The binder covers a largely helical surface of an Hpt domain-containing protein from Neglectibacter, where hydrophobic side chains lie among charged and polar ones and a few loop residues join in. The binder is a nanobody, and each variant is compared with the running best. All structures here are computed models, and the outcomes are predictions drawn from them, not measurements.

Target sequence: MDLKSCYTAFGGDYEEVLGRLYSEKLVKKFLLKFLEDKSFEAMVQAWKEGNGEEAFRMAHTLKGVCQNLGIARLGASGAKLSDLFRGGTIPPESGAVIAAAEEEYAQTRQAIETYRAETENL

Starting nanobody: QVQLQESGGGLVQAGGSLRLSCTASGRTSGISFSGWFRQAPGKDREFVAAILYVLGWTDNAGSVKGRFTISRDNAKNTVYLQMNSLKPEDTAVYYCAAFKGPVDYDDPGEQYWGQGTQVTVSS

Predicted starting complex, target first:
Amino acid sequence: MDLKSCYTAFGGDYEEVLGRLYSEKLVKKFLLKFLEDKSFEAMVQAWKEGNGEEAFRMAHTLKGVCQNLGIARLGASGAKLSDLFRGGTIPPESGAVIAAAEEEYAQTRQAIETYRAETENL
Amino acid sequence: QVQLQESGGGLVQAGGSLRLSCTASGRTSGISFSGWFRQAPGKDREFVAAILYVLGWTDNAGSVKGRFTISRDNAKNTVYLQMNSLKPEDTAVYYCAAFKGPVDYDDPGEQYWGQGTQVTVSS
């Protein structure tokens, strides 16, 4: 799996991010750091605890990370969740949006992990 | 619409240190990635260091790893390059760059470059 195919697998925009991050080498390095990011898990935990202010902060961070890295599909869900949680609210529909985002997050991590495993072993 | 101004360059002895600054002005919202690049006479411009703003993630070129550190002060719209253990081969014009996401669909996002600051390391 090359880097472009990794982006296709998680619904990202490879050409856009390549144009912003100067080189494929930098895109790769920062994409791999996404596996260390805890924004999604922190957002879900805050949502479970009813902490709308923290859920907003983490959704907003997730949106920003995804926008910077060209993770378009998950980033769109992060933006939607950021809007839903704005002002510290937790609307009833947020659970369905989180469930969809959980699937997108798992797909994103799986693609990046597969890419890392294939690149680091070669 | 974005202006970048480098400062802090100059002449320094080998083994010395310099700190470069890059201050952004104008319409700076949306900048999420900045870097330092350098160009020695007769050579292509090369990557030195980069910072992704969201969580302060950084990367350095292998030739400067452990010697140069990029950092950012959000309140001042300023990115720094701390250069330690300088060597004559670090002599170059150093350029700051800042990057926004795409603002139109014809090209990748917007790139802004400073005018450059000269760093000269004598033996």

Numbering runs sequentially along each chain, not by an antibody scheme. Changes are always in the binder.

## Variant 1

Q: In CDR2, binder V54 rests against target V65. What does V54A do?

A: The modelled interface deteriorates, and no reliable pose emerges. Alanine is probably too short to keep this hydrophobic contact.

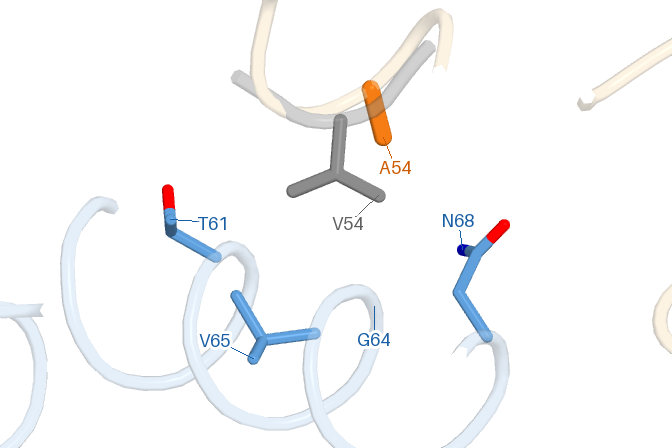
V54A is shown with the old side chain gray, the new one orange, and target T61, G64, V65 and N68 blue. Each close-up shows one of several predicted models, with close polar atoms joined by dashes; some don't hold up in repeat predictions, and the text doesn't count them.

## Variant 2

Q: In CDR1, binder G30 has no lasting contact, while S32 hydrogen-bonds to target N68. How does G30S+S32G fare?

A: The pair is predicted to be tolerated, without gain, and is not kept. Binder S30 finds no steady partner and G32 only grazes target N68, so that hydrogen bond may matter little.

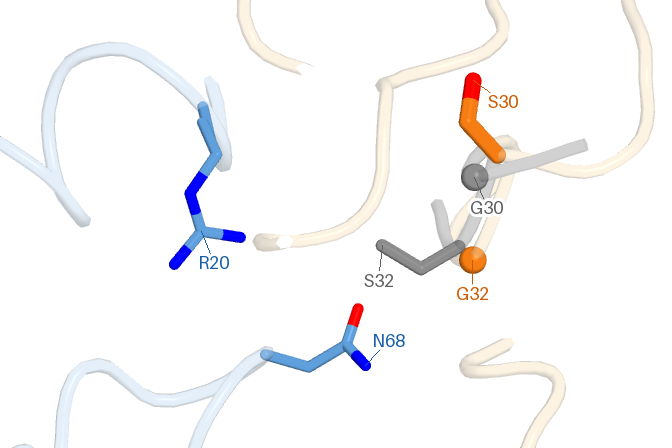
G30S+S32G appears with target R20 and N68.

## Variant 3

Q: Binder D59, in CDR2, lies against target L26 and K29 and forms a salt bridge with the lysine. What follows from D59W?

A: It is predicted to be damaging, and the binder's placement is uncertain. Tryptophan adds bulk and cannot supply the negative charge, either of which could be responsible.

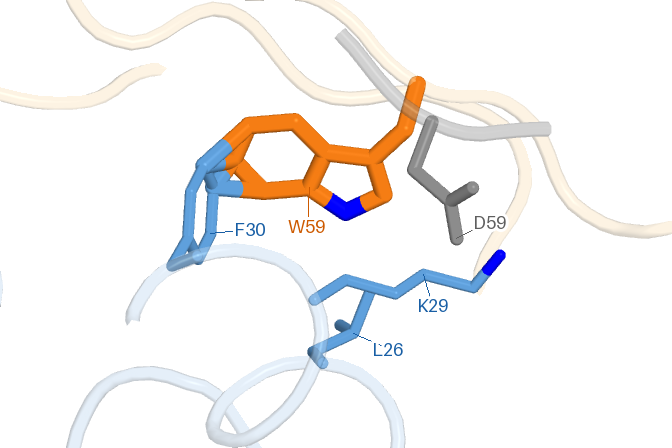
D59W is drawn beside target L26, K29 and F30.

## Variant 4

Q: What about S32T+D59H, which alters the partners of target N68 and K29?

A: This variant is inferior by the score and yields no trustworthy pose. Both replacements of binder D59 remove the acid, suggesting that the salt bridge matters, though S32T may contribute.

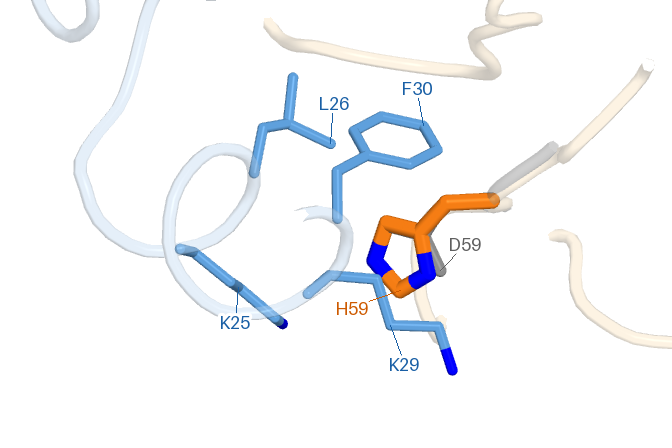
D59H is shown with target K25, L26, K29 and F30.

## Variant 5

Q: Binder A50, in CDR2, only brushes target L26 and F30. What is the effect of A50I?

A: It is predicted to destabilize the complex. The pose is unresolved, but there may be too little room for a branched side chain.

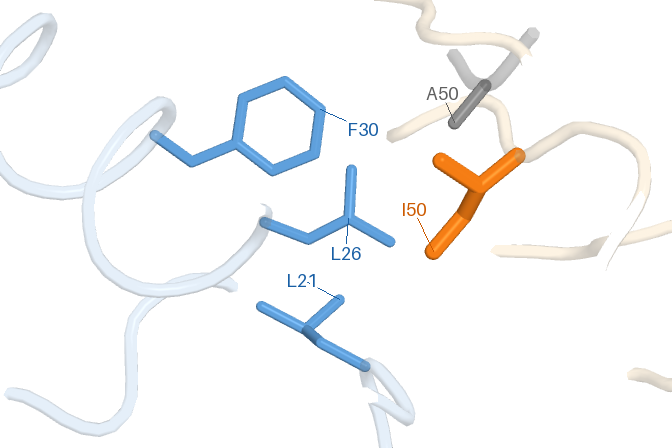
A50I appears near target L21, L26 and F30.

## Variant 6

Q: Binder L52, also in CDR2, sits against target F30 and N68. How does L52N compare?

A: The change is predicted to be harmful, leaving no dependable pose. A short amide may give up leucine's packing without reaching a polar partner.

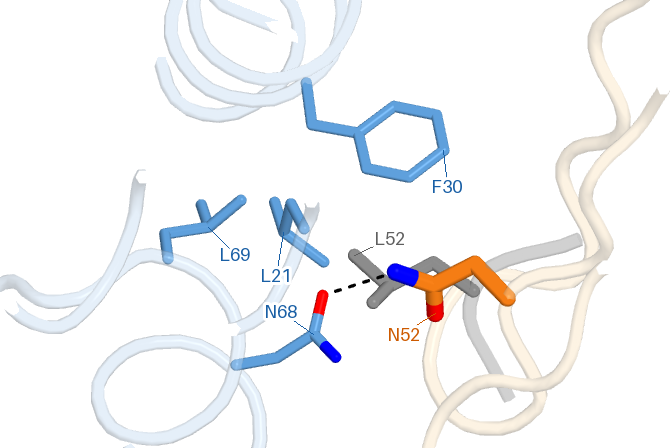
L52N is drawn among target L21, F30, N68 and L69.

## Variant 7

Q: In CDR3, binder G101 makes glancing contact with target R20. What happens with G101R?

A: The modelled interface deteriorates, and new contacts cannot be assigned. Perhaps the broad, positive guanidinium group fits poorly near the target's own arginine.

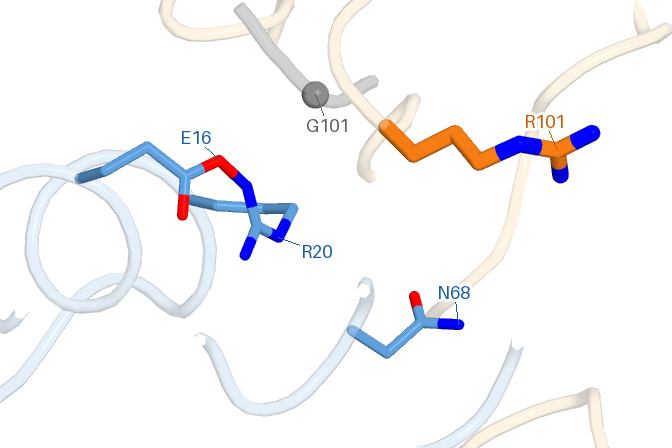
G101R is shown with target E16, R20 and N68.

## Variant 8

Q: Binder P108, in CDR3, has no regular partner on the target. Does P108Q matter?

A: It is predicted to be harmless but brings no benefit, so it is dropped. Glutamine finds no partner either, which likely explains the indifference.

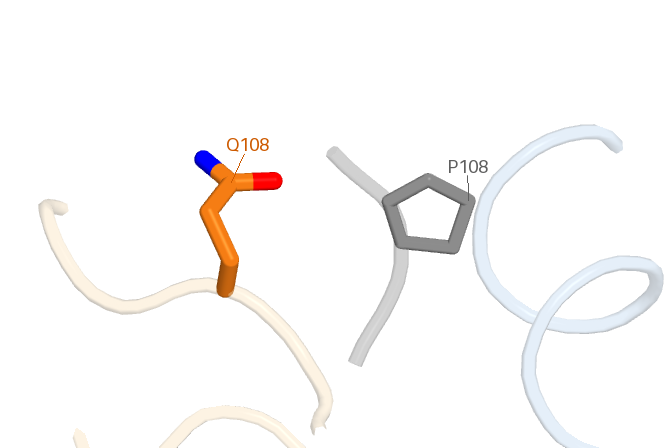
P108Q is shown with the old binder laid onto the new pose and no target residue close enough to draw.

## Variant 9

Q: Binder W57, in CDR2, spreads across target F30, K33, F34 and D37, while binder S32 bonds to target N68. What does S32N+W57N do?

A: The pair is predicted to be damaging, with no settled pose. Losing the broad ring is a plausible cause, although the two changes cannot be separated.

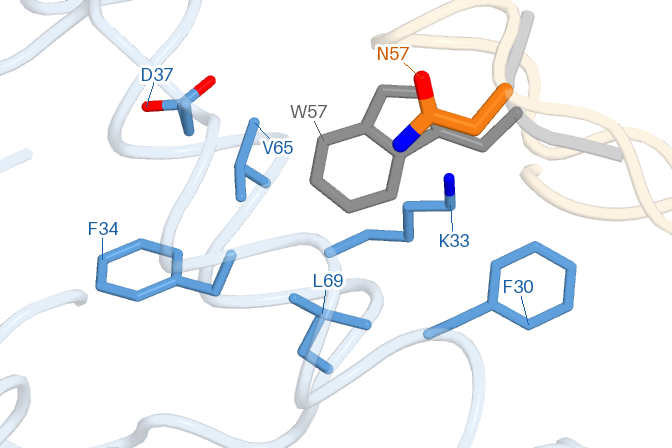
W57N appears with target F30, K33, F34, D37, V65 and L69.

## Variant 10

Q: And W57Y alone, which offers the same patch a different aromatic ring?

A: It is inferior by the score, and its placement is unreliable. The patch seems to need tryptophan's size or shape, beyond aromatic character. The starting design remains the running best.

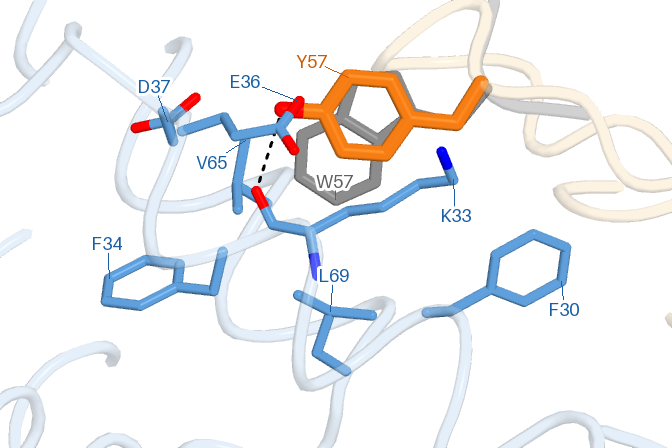
W57Y is drawn with target F30, K33, F34, E36, D37, V65 and L69.

## Variant 11

Q: L52E puts an acid where leucine meets target F30 and N68. What results?

A: The modelled interface improves greatly, and this becomes the running best. Binder E52 still lies against target F30 and hydrogen-bonds to target N68, while binder S32 loses its bond to that residue. Binder F33 gains contact with target N68, binder D59 with target F30, and binder T58 adds a backbone hydrogen bond to target K33. Glutamate, longer than asparagine, probably packs with its stem while its tip reaches the amide.

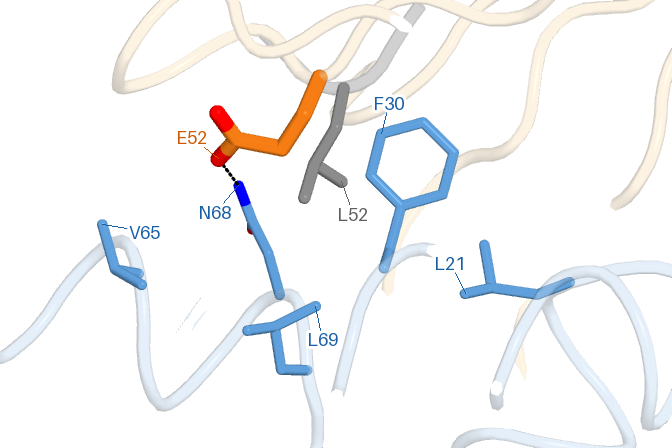
L52E is shown among target L21, F30, V65, N68 and L69.

## Variant 12

Q: Binder S32 now rests on target N68, and binder W57 covers target F30, K33, F34, D37 and V65. How does S32T+W57L fare?

A: It is predicted to destabilize the complex. Binder L57 retains only target F30 and K33. Binder T32 hydrogen-bonds to target N68, binder L55 trades target T61 for D37, and binder Y105 reaches target Q67. These gains apparently cannot replace tryptophan's coverage, though neither change is isolated.

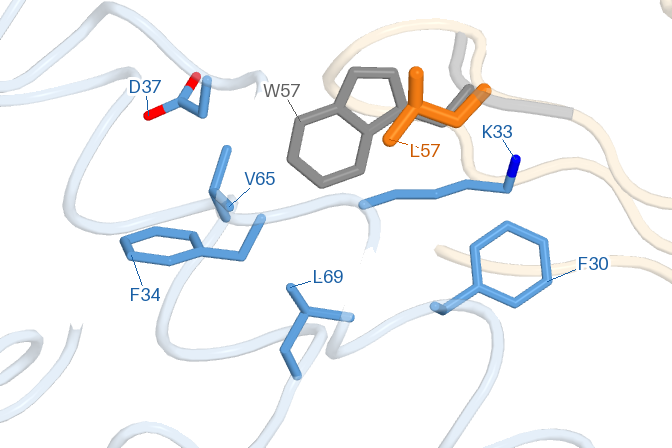
W57L appears with target F30, K33, F34, D37, V65 and L69.

## Variant 13

Q: What does G101K do at the glycine that skims target R20?

A: It is predicted to be advantageous and is carried forward. Binder K101 lies along target R20 and Q67 and hydrogen-bonds to target Q67 and N68. Slender lysine may reach these amides more easily than arginine, but G101R was tried without L52E, so the comparison is imperfect.

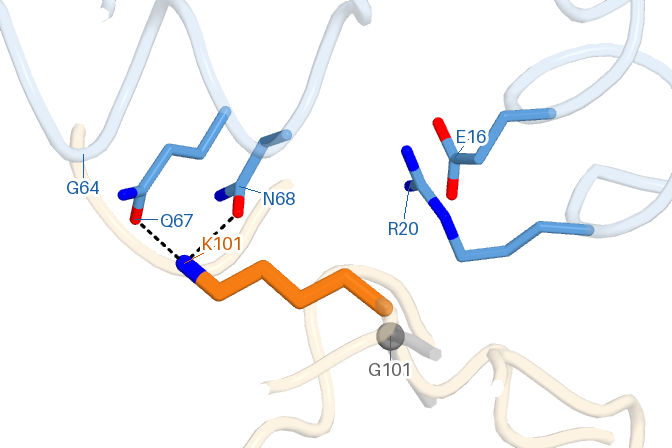
G101K is drawn with target E16, R20, G64, Q67 and N68.

## Variant 14

Q: Binder E52 touches target F30 and bonds to target N68. What comes of E52W?

A: The modelled interface deteriorates sharply, and no credible pose remains. The large ring removes the carboxylate and probably crowds the site.

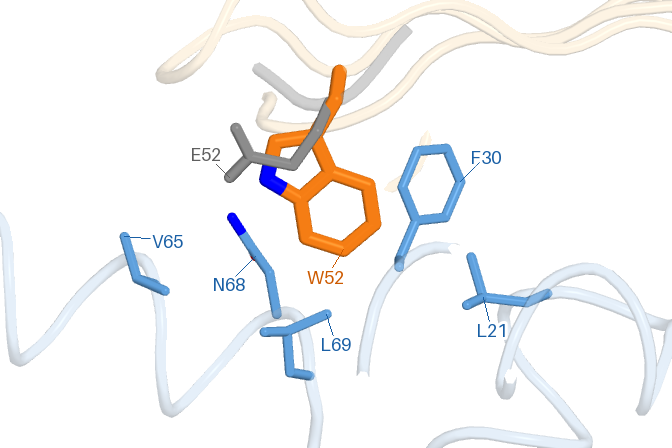
E52W is shown among target L21, F30, V65, N68 and L69.

## Variant 15

Q: E52Y+L55F replaces that glutamate along with a CDR2 leucine resting on target T61 and V65. How does it compare?

A: It is far inferior by the score, with an uncertain pose. Given E52W, a ring at binder position 52 is the likely culprit, but the share of L55F is unknown.

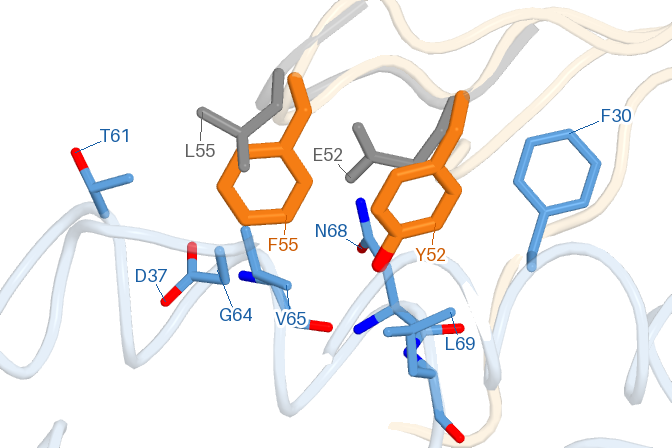
E52Y+L55F is laid onto the earlier design's pose, with target F30, D37, T61, G64, V65, N68 and L69.

## Variant 16

Q: Binder Q111, in CDR3, hydrogen-bonds to the backbone of target G19. What is the effect of Q111L?

A: It is predicted to be harmful. Binder L111 leans on target Y22 and binder F99 picks up target L26, but this packing seemingly fails to repay the lost hydrogen bond.

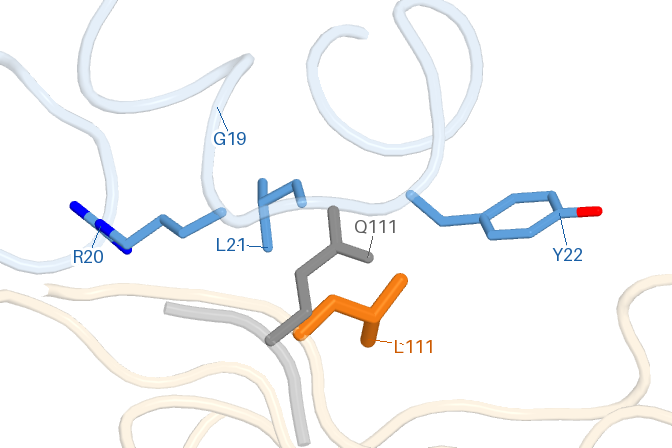
Q111L appears beside target G19, R20, L21 and Y22.

## Variant 17

Q: Neighbouring binder E110 makes no persistent contact. What happens when E110K reverses its charge?

A: The change is predicted to be helpful and joins the running best. Lysine has no steady partner either, so the contacts do not explain the gain.

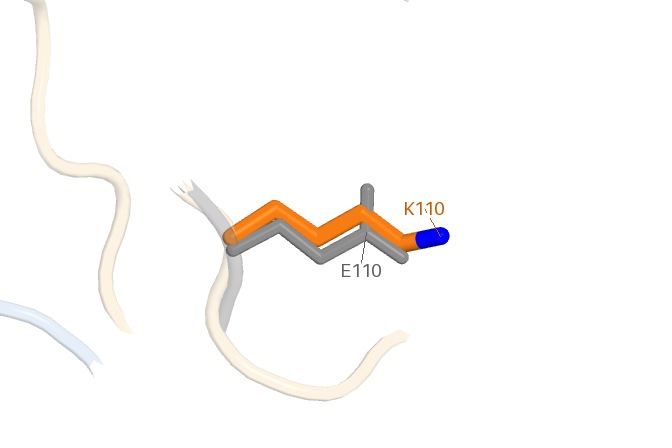
E110K is shown with no target residue near enough to draw.

## Variant 18

Q: Binder S34, in CDR1, lacks a stable contact, and binder L55 touches target V65. What does S34G+L55K do?

A: The pair is predicted to stabilize the complex and is kept. Binder K55 holds on to target V65 and adds a salt bridge to target D37. Binder G34 has no steady contact, and binder V54 loses target T61. The salt bridge is a plausible reason, but S34G could also contribute.

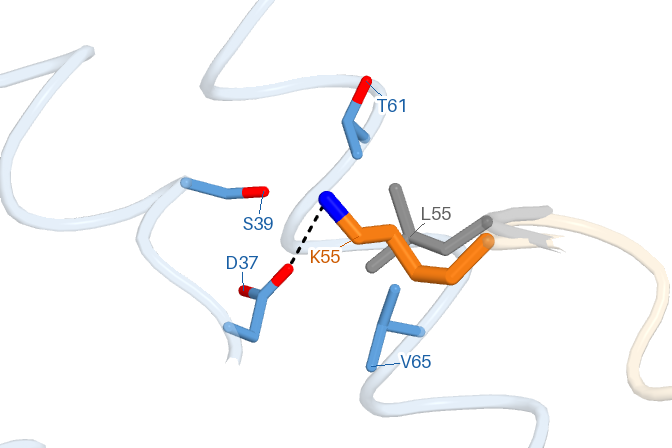
L55K is drawn with target D37, S39, T61 and V65.

## The resulting design

The overall best carries S34G+L52E+L55K+G101K+E110K. It is far superior to the start by the score, and its interface is predicted with confidence.

Final sequence: QVQLQESGGGLVQAGGSLRLSCTASGRTSGISFGGWFRQAPGKDREFVAAIEYVKGWTDNAGSVKGRFTISRDNAKNTVYLQMNSLKPEDTAVYYCAAFKKPVDYDDPGKQYWGQGTQVTVSS

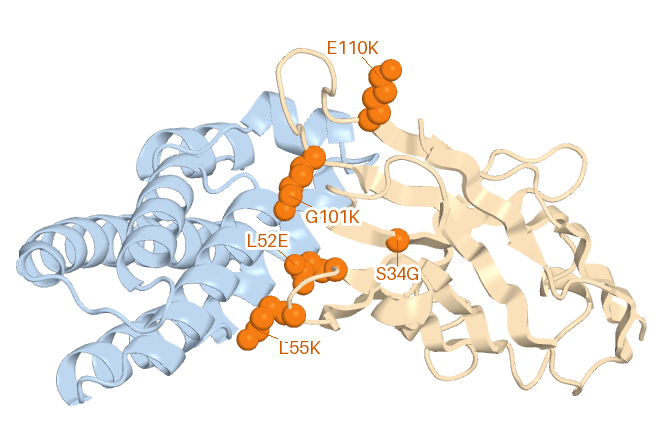
The whole final complex shows the target in pale blue and the binder in pale orange, with side chains that differ from the start as orange spheres.

## What this target wants

The predictions favor a hydrophobic core around target F30 and V65. It calls for a broad tryptophan at binder position 57, valine at 54 and a small residue at 50. Untested binder aromatics complete the packing: F33 and F99 meet target L21, and framework F37, F47 and W113 cover target Y22 or L26.

Beside this core, the models favor long, flexible side chains that pack along their stems and bond at their tips: binder E52 for target N68, binder K101 for target Q67 and N68, and possibly binder K55 for target D37. They also favor keeping binder D59 opposite target K29 and binder Q111 on the backbone of target G19. Binder K110 is preferred for reasons the contacts leave open.

The predictions argue against rings or asparagine at binder position 52, smaller residues at 54 or 57, added bulk at 50, loss of the acid at 59 and leucine at 111. Arginine at 101 is also disfavored, at least in the starting design.